# Side-chain substitutions in a nanobody designed against a PspA/IM30 family protein

The starting design is a 122-residue nanobody (VHH) that lies against a helical surface of its target, a PspA/IM30 family protein from Rubrobacteraceae. All structures and effects on binding described here are computed, and none has been tested experimentally.

Target sequence: MGTIRLRSFPGVARRAIGRLFGRRKKAPTPDMALISRAASAIREYASEHAALFERAERLREKADRLERAGIPSESAANRAERARMEVETGLLALRASFASSAGGSAGERAFDHEVERLYPTLGVPGQ

Starting nanobody: QVQLQESGGGLVQPGGSLTLSCAASGYTDDIATMGWFRQAPGKENEGVAAINEDSKFTTYADSVKGRFTISRDNAKDTVYLRMNSLKPEDTAIYYCASFGRRRGRRSWTTYWGQGTQVTVSS

Co-folded model of the target and the binder:
Amino acid sequence: MGTIRLRSFPGVARRAIGRLFGRRKKAPTPDMALISRAASAIREYASEHAALFERAERLREKADRLERAGIPSESAANRAERARMEVETGLLALRASFASSAGGSAGERAFDHEVERLYPTLGVPGQ
Amino acid sequence: QVQLQESGGGLVQPGGSLTLSCAASGYTDDIATMGWFRQAPGKENEGVAAINEDSKFTTYADSVKGRFTISRDNAKDTVYLRMNSLKPEDTAIYYCASFGRRRGRRSWTTYWGQGTQVTVSS
């Protein structure tokens, strides 16, 4: 299985804010090769950090269960949020390196698209 | 939009200390989580430390835990990384980032600084 490794961090591509007048906010057609590469990178990362991802999901589910039952727990919510922040931090590092090596802004969009598809309960970085 | 500017990098001997600063300017109401990331030549990018908007939660890479401390001064829109007991393997370009969910949004807006070099060498 191919692996996309993060090799440099020189700069995150930054998009200029478009002109207000006359600009169309139309998403580019998805680049399916970039989407496939993003999915592979994300799955490899999640596999390498499986314990973290599993723990974050378990803590989120527990906190949600308690809230639905009308007995929310601050301790459960805090543990869930801390674990989520750890996952998000790792994913942001991966996103920066992926975009740097794969398509710049198009790579960022492909990455964000695949995070949302693969982990819909996480926030999507950089959208 | 937000601009992030790092400062405080430099050359230090092993065992030494440095404090990095990251000042945010512009539309800082968009800022949620702030963090430090680093990359050494030939190594993967890694998250070093992060702190949420009210400083209630912090996280650290295992390699820096106990040696580095992240803190945040929201009145100055500035995040700090105090680095003690520095080792040669801490040598890297350190980047500040602002990320996480904006208020009332389902998505993140991410901003990056330009980086500051930290070199730990005898």
């Amino acid at each position: 299985m191919g692996t996309i490794r993060l090799r440099s961090f020189p700069g995150v591509a930054r998009r200029a804010i478009g002109r207000l007048f006359g600009r169309r906010k139309k998403a580019p057609t998805p680049d399916m090769a970039l989407i496939s590469r993003a999915a592979s990178a994300i799955r490899e990362y999640a596999s390498e950090h499986a314990a973290l991802f599993e723990r974050a999901e378990r803590l989120r589910e527990k906190a949600d269960r308690l809230e639905r039952a009308g007995i929310p727990s601050e301790s459960a919510a805090n543990r869930a949020e801390r674990a989520r922040m750890e996952v998000e931090t790792g994913l942001l590092a991966l996103r920066a390196s992926f975009a740097s090596s794969a398509g710049g802004s198009a790579g960022e969009r492909a990455f964000d698209h695949e995070v949302e598809r693969l982990y819909p309960t996480l926030g999507v970085p950089g959208q | 939009q937000v601009q992030l500017q790092e400062s405080g990098g430099g050359l230090v001997q092993p065992g030494g200390s440095l404090t990095l600063s990251c000042a945010a300017s512009g539309y800082t109401d968009d800022i949620a989580t702030m963090g430090w990331f680093r990359q050494a030549p030939g190594k993967e990018n890694e998250g070093v430390a992060a702190i949420n908007e009210d400083s209630k939660f912090t996280t650290y890479a295992d390699s820096v835990k106990g040696r580095f401390t992240i803190s945040r001064d929201n009145a100055k829109d500035t995040v700090y990384l105090r680095m003690n007991s520095l080792k040669p393997e801490d040598t890297a370009i350190y980047y500040c980032a602002s990320f996480g969910r904006r208020r009332g949004r389902r998505s993140w807006t991410t901003y990056w600084g330009q980086g500051t070099q930290v070199t730990v060498s005898s």

Residues are numbered sequentially along each chain, without an antibody scheme. In the binder's CDR2 loop, Asn52, Phe57 and Thr59 gather around target Met85, while Lys56 forms a salt bridge with target Glu74. Further along the helix, target Leu92 is covered by the binder's framework residues Phe37 and Trp112 and its CDR3 residues Phe99 and Thr110. Binder Trp108 rests against target Glu88. Each round modifies the current lead, the best design so far, and is compared with it.

## 1. Thr110Val

Thr110Val is expected to leave binding essentially unchanged. Replacing a hydroxyl with a methyl group preserves this CDR3 contact with target Leu92 and adds one with Arg95 as the pose shifts. The similar shapes appear interchangeable here, and the starting design remains the lead.

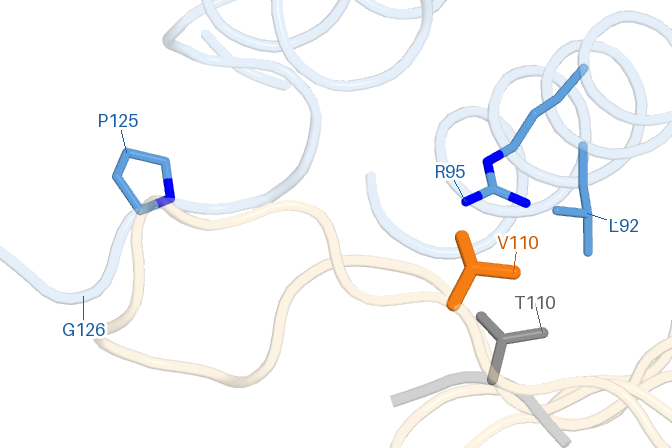
Thr110Val, with the old side chain in gray, the new one in orange, and target Leu92, Arg95, Pro125 and Gly126 in blue. The close-ups each come from a single predicted structure, whose polar contacts are dashed; the description keeps to bonds found in a majority of the models.

## 2. Thr33Ile

When Thr33Ile is introduced, predicted affinity falls sharply. The CDR1 threonine only grazes target Met85, yet the variant cannot be placed reliably on the target. So marginal a contact does not explain the loss.

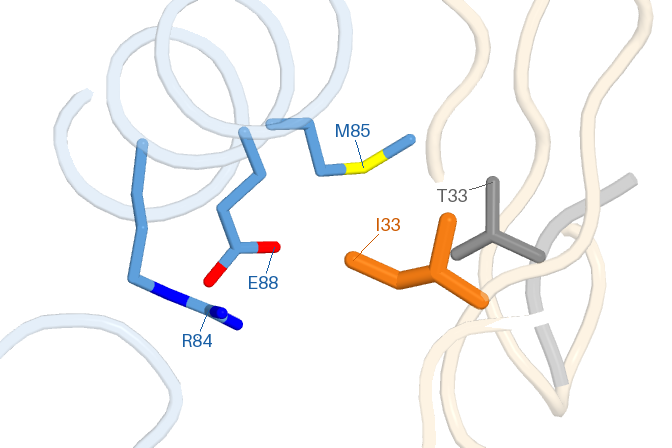
Thr33Ile beside target Arg84, Met85 and Glu88.

## 3. Ser107Asn

In the modelled complex, Ser107Asn is affinity-neutral and is not retained. Neither side chain makes a lasting target contact from this CDR3 position, which probably accounts for the tolerance.

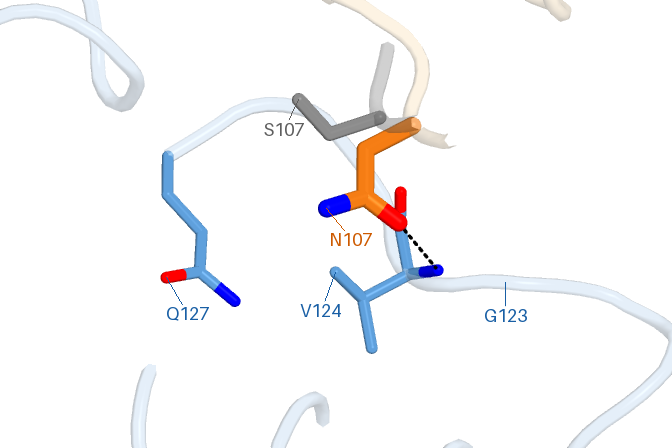
Ser107Asn with target Gly123, Val124 and Gln127.

## 4. Ser107Thr

Ser107Thr is predicted to make little difference to binding. The binder shifts, but threonine, like serine, finds no steady partner on the target. The lead is unchanged.

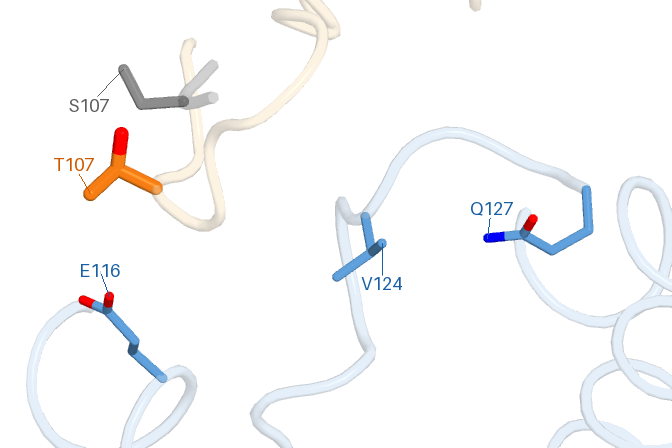
Ser107Thr with target Glu116, Val124 and Gln127.

## 5. Phe57Arg/Phe99Trp

With Phe57Arg/Phe99Trp in the binder, computed affinity holds. In CDR2, Phe57 lies against target Asn78, Glu81 and Met85; arginine exchanges the Met85 contact for Arg82 and hydrogen-bonds to Asn78. In CDR3, Trp99 keeps target Leu92, leaves Thr89 and hydrogen-bonds to Glu88. New polar interactions may offset lost packing in the altered pose, and neither substitution is carried forward.

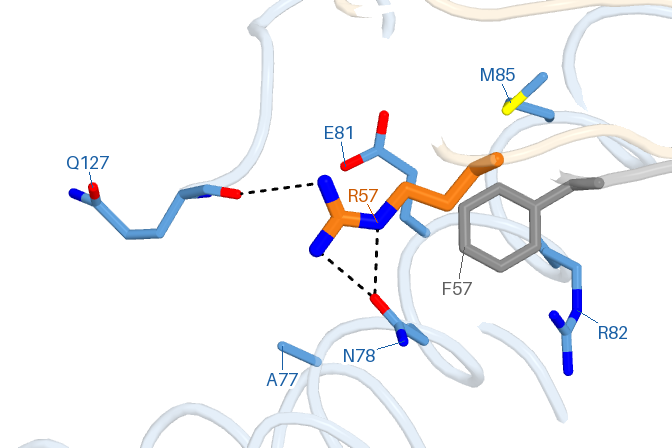
Phe57Arg among target residues including Asn78, Glu81, Arg82 and Met85.

## 6. Phe57Tyr

Phe57Tyr is modelled as an affinity-reducing change. Where phenylalanine packs against target Asn78, Glu81 and Met85, tyrosine yields no dependable binding geometry. A hydroxyl fixed on a rigid ring may be harder to accommodate than the flexible arginine of round 5.

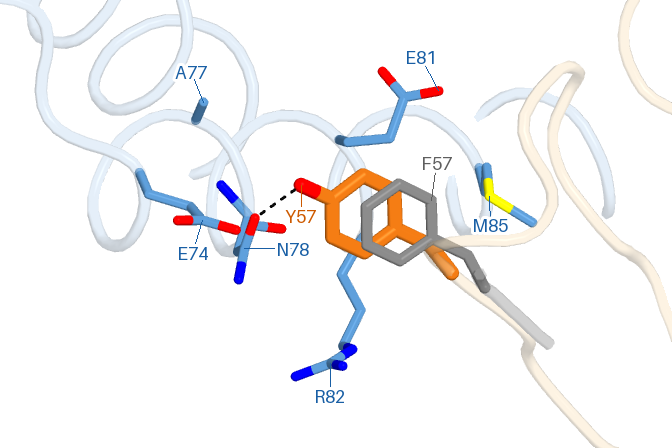
Phe57Tyr near target residues including Glu74, Asn78, Glu81 and Met85.

## 7. Ala32Asn/Thr110Val

Ala32Asn/Thr110Val is expected to strengthen binding greatly, and the variant becomes the current lead. Locally, little changes: CDR1 position 32 has no persistent target contact before or after, and position 110 stays on target Leu92. The pose moves, however, and binder Arg101 gains a salt bridge to target Glu116 and a backbone hydrogen bond to target Val124. Binder Arg103 also approaches the like-charged target Arg60.

Since Thr110Val alone is neutral, the gain seems to require Asn32, by itself or together with valine. It may act indirectly, through the arrangement of the loops.

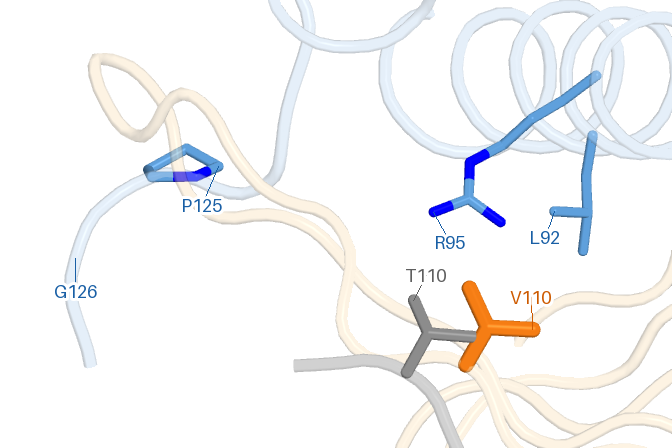
Thr110Val with target Leu92, Arg95, Pro125 and Gly126.

## 8. Gly104Ile/Val110Phe

When Gly104Ile/Val110Phe enters CDR3, predicted affinity drops steeply. Ile104 loses glycine's faint contacts with target Glu116 and Pro120, while Phe110 reaches beyond target Leu92 to Leu91, Arg95, Phe111 and Asp112. The binder is displaced, and its Thr59, Phe99 and Arg101 each lose an interaction. Wider packing at one site can thus accompany a poorer interface, although neither substitution can be blamed individually.

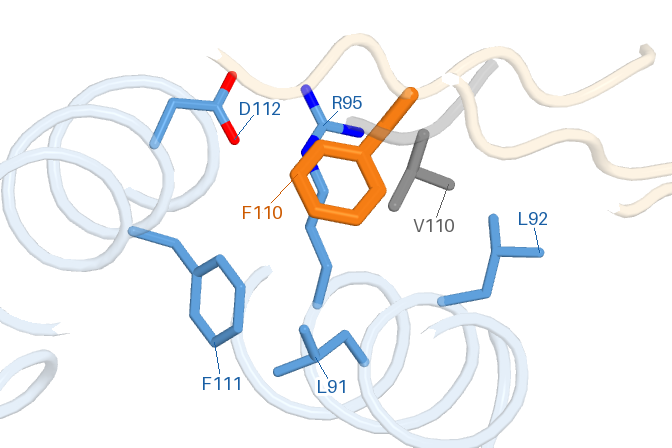
Val110Phe with target Leu91, Leu92, Arg95, Phe111 and Asp112, the old binder superposed on the new pose.

## 9. Arg103Ile/Val110Gly

Arg103Ile/Val110Gly is computed to be strongly affinity-reducing. Despite its proximity to target Arg60, the lead's Arg103 forms a salt bridge with target Asp64 and hydrogen bonds to the target backbone at Thr121 and Val124. Isoleucine cannot supply that charge, and glycine removes the side chain covering target Leu92. Either loss could explain why no well-defined complex emerges.

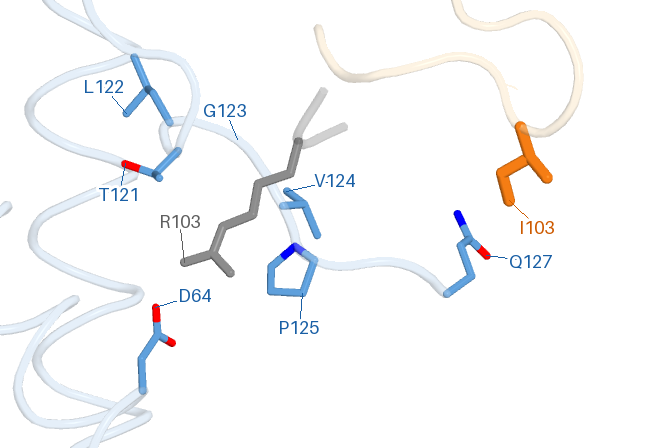
Arg103Ile superposed on the earlier pose, with target residues including Asp64, Thr121 and Val124.

## 10. Arg103Val/Val110Lys

Arg103Val/Val110Lys is predicted to weaken binding severely. Val103 replaces arginine's network with a backbone hydrogen bond to target Gln127. Lys110 still touches target Leu92 but brings a positive charge beside Arg95. As the binder moves, its Phe57 leaves target Met85 and its Arg101 loses the bonds gained in round 7. Repulsion and lost anchoring may both contribute.

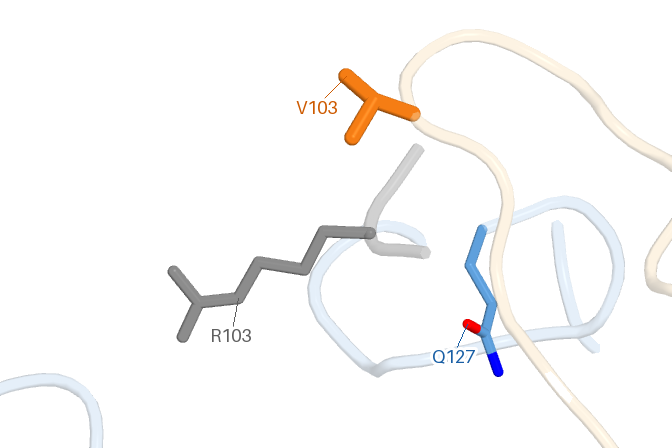
Arg103Val with target Gln127, the old binder superposed on the new pose.

## 11. Gly100Val

On introducing Gly100Val, modelled affinity falls a long way. This CDR3 glycine has no stable target contact, and the variant's placement is uncertain, so contacts offer no explanation. The loop may need glycine's small size or backbone freedom.

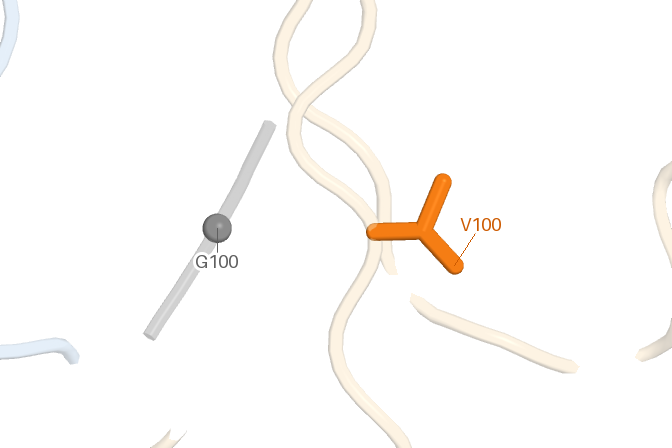
Gly100Val superposed on the earlier pose, with no target residue near enough to draw.

## 12. Lys56Asn/Val110Gln

In the computed complex, Lys56Asn/Val110Gln reduces affinity substantially. Asn56 gives up the CDR2 salt bridge to target Glu74, while Gln110 leaves target Leu92 and hydrogen-bonds to Arg95. The shifted binder also loses the backbone bond between its Arg101 and target Val124. The new hydrogen bond apparently cannot repay these combined losses.

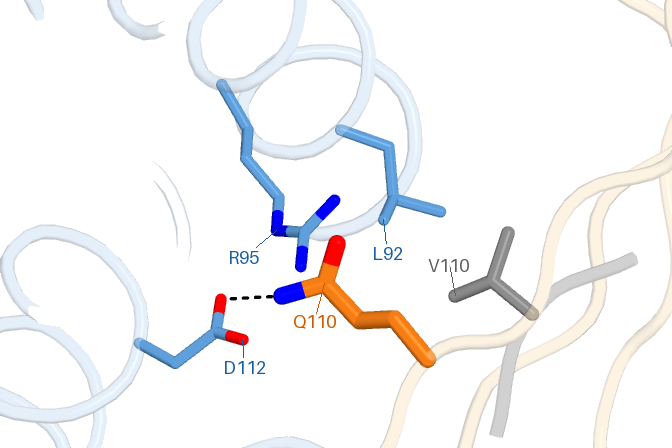
Val110Gln with target Leu92, Arg95 and Asp112.

## 13. Asn52Arg

Asn52Arg is expected to strengthen binding, and it joins Asn32 and Val110 in the current lead. Arginine preserves the CDR2 packing against target Met85 and adds a salt bridge to Glu81, which plausibly outweighs the nearby positive charge of target Arg84. The pose also adjusts: binder Trp108 gains target Phe111 and Val115, whereas binder Phe99 leaves target Thr89 and binder Arg103 parts from target Arg60 and Asp64.

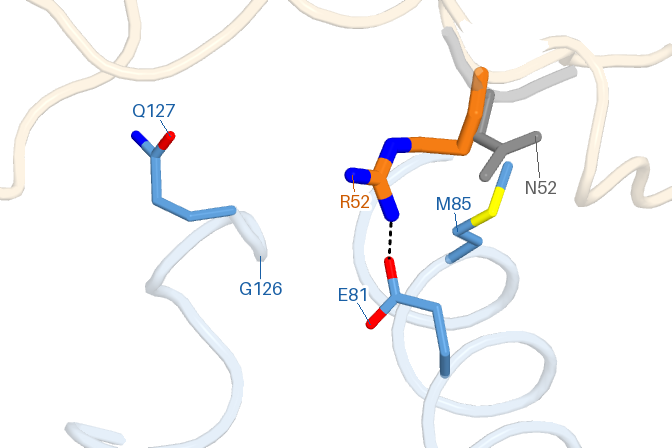
Asn52Arg with target Glu81, Met85, Gly126 and Gln127.

## 14. Arg52Ala/Phe57Tyr

With Arg52Ala/Phe57Tyr in CDR2, predicted affinity declines sharply. Alanine cannot form the salt bridge to target Glu81 and offers less surface to Met85, while tyrosine repeats the unfavorable substitution of round 6. No reliable pose is obtained, and the two effects cannot be separated.

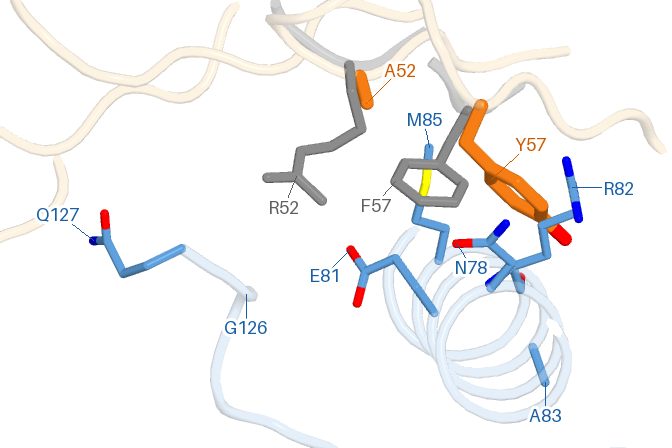
Arg52Ala/Phe57Tyr superposed on the earlier pose, with target residues including Asn78, Glu81, Arg82 and Met85.

## 15. Arg52Asp

Arg52Asp is modelled as a strongly affinity-reducing change. A short, negative side chain replaces the arginine paired with target Glu81, and the binder has no well-determined position. An attraction probably becomes a repulsion, supporting the importance of charge at this site.

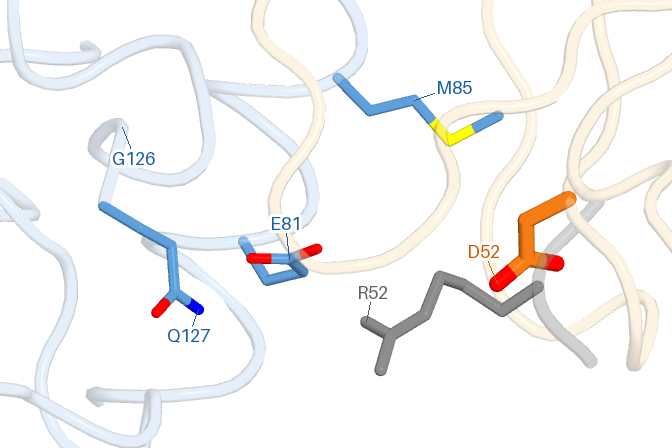
Arg52Asp with target Glu81, Met85, Gly126 and Gln127.

## 16. Trp108Phe

Trp108Phe is predicted to weaken binding. The CDR3 tryptophan hydrogen-bonds to target Glu88 and spans Glu88, Leu92, Arg95, Phe111 and Val115. In a shifted pose, phenylalanine retains only the packing against target Glu88 and Leu92. Both the breadth of the indole ring and its NH donor are likely to matter.

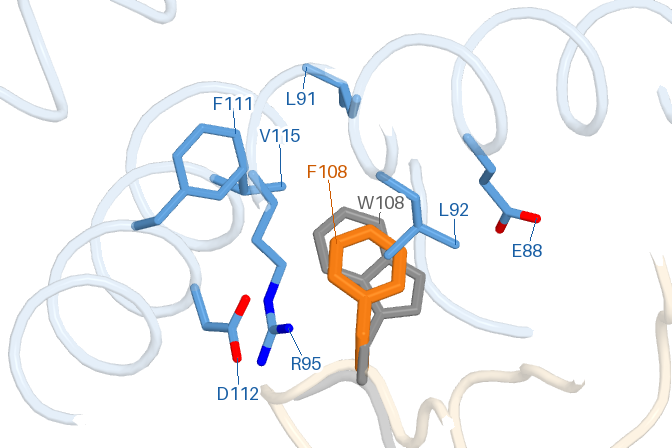
Trp108Phe among target residues including Glu88, Leu92, Arg95, Phe111 and Val115.

## 17. Phe99Ile/Arg101Phe

When Phe99Ile/Arg101Phe is placed in CDR3, computed affinity stays about level. Ile99 keeps target Leu92 but loses Glu88. Binder Arg101 by now only brushes target Val124 and Pro125, and its replacement settles against target Gly123 and Pro125. These modest changes may cancel, and the pair is not adopted.

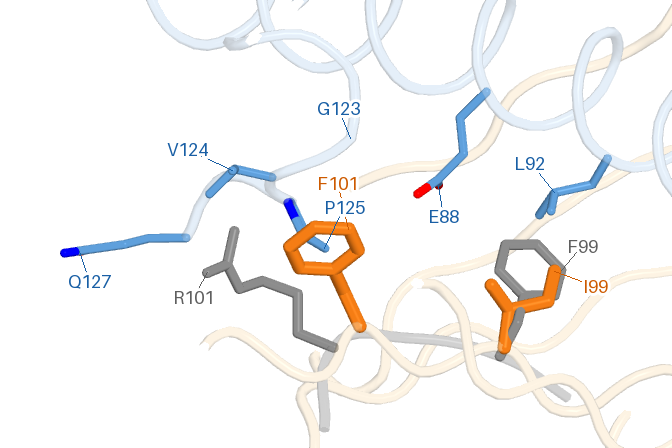
Phe99Ile/Arg101Phe with target residues including Glu88, Leu92, Gly123 and Pro125.

## 18. Asn32Arg

In the modelled complex, Asn32Arg is affinity-neutral. Asparagine has no lasting target contact, whereas the longer arginine reaches from CDR1 to target Val124. This contact appears to add little, and Asn32 stays.

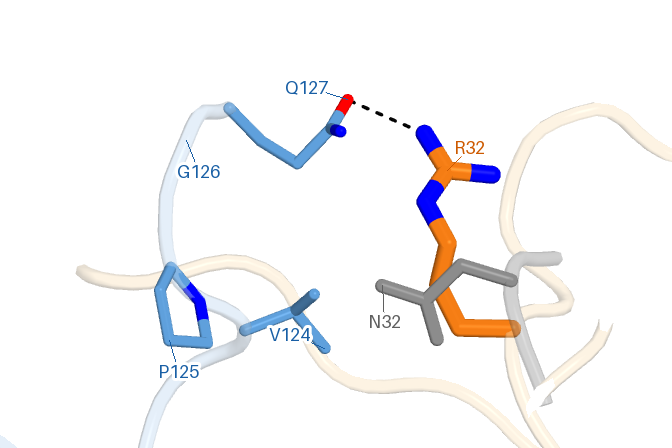
Asn32Arg with target Val124, Pro125, Gly126 and Gln127.

## The final design and the target's preferences

The best design is Ala32Asn/Asn52Arg/Thr110Val, from round 13. It is predicted to bind far better than the starting nanobody, and its interface is modelled with confidence.

Final sequence: QVQLQESGGGLVQPGGSLTLSCAASGYTDDINTMGWFRQAPGKENEGVAAIREDSKFTTYADSVKGRFTISRDNAKDTVYLRMNSLKPEDTAIYYCASFGRRRGRRSWTVYWGQGTQVTVSS

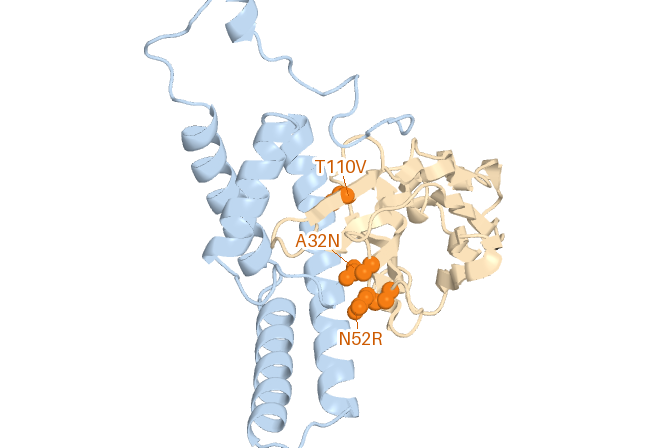
The final complex, with the target in pale blue, the binder in pale orange, and the side chains introduced by Ala32Asn/Asn52Arg/Thr110Val as orange spheres.

The predictions favor a binder that covers the target's Met85 and Leu92 with nonpolar surface while pairing with neighboring glutamates. In CDR2, this means a long, positive side chain at position 52 for target Glu81, with Phe57 and Thr59 around target Met85. In CDR3, it means tryptophan at 108, combining broad packing with a hydrogen bond to target Glu88, and a hydrophobic residue at 99 against target Leu92. The framework extends the interface: Phe37 covers target Thr89, Leu92 and Ala93, Trp112 meets target Ala96, Glu44 and Asn45 hydrogen-bond to target Ser97, and Gln39 and Tyr95 touch target Phe9.

Elsewhere in the binder, the models favor asparagine or arginine at 32 alongside Val110, and tolerate small polar replacements at 107 in the starting design. They disfavor aspartate at 52, tyrosine at 57, a smaller ring at 108, isoleucine at 33 and valine at 100. Phenylalanine, glycine, lysine and glutamine at 110 also warrant caution, as does removing Lys56 or Arg103, although these predicted losses all come from paired substitutions.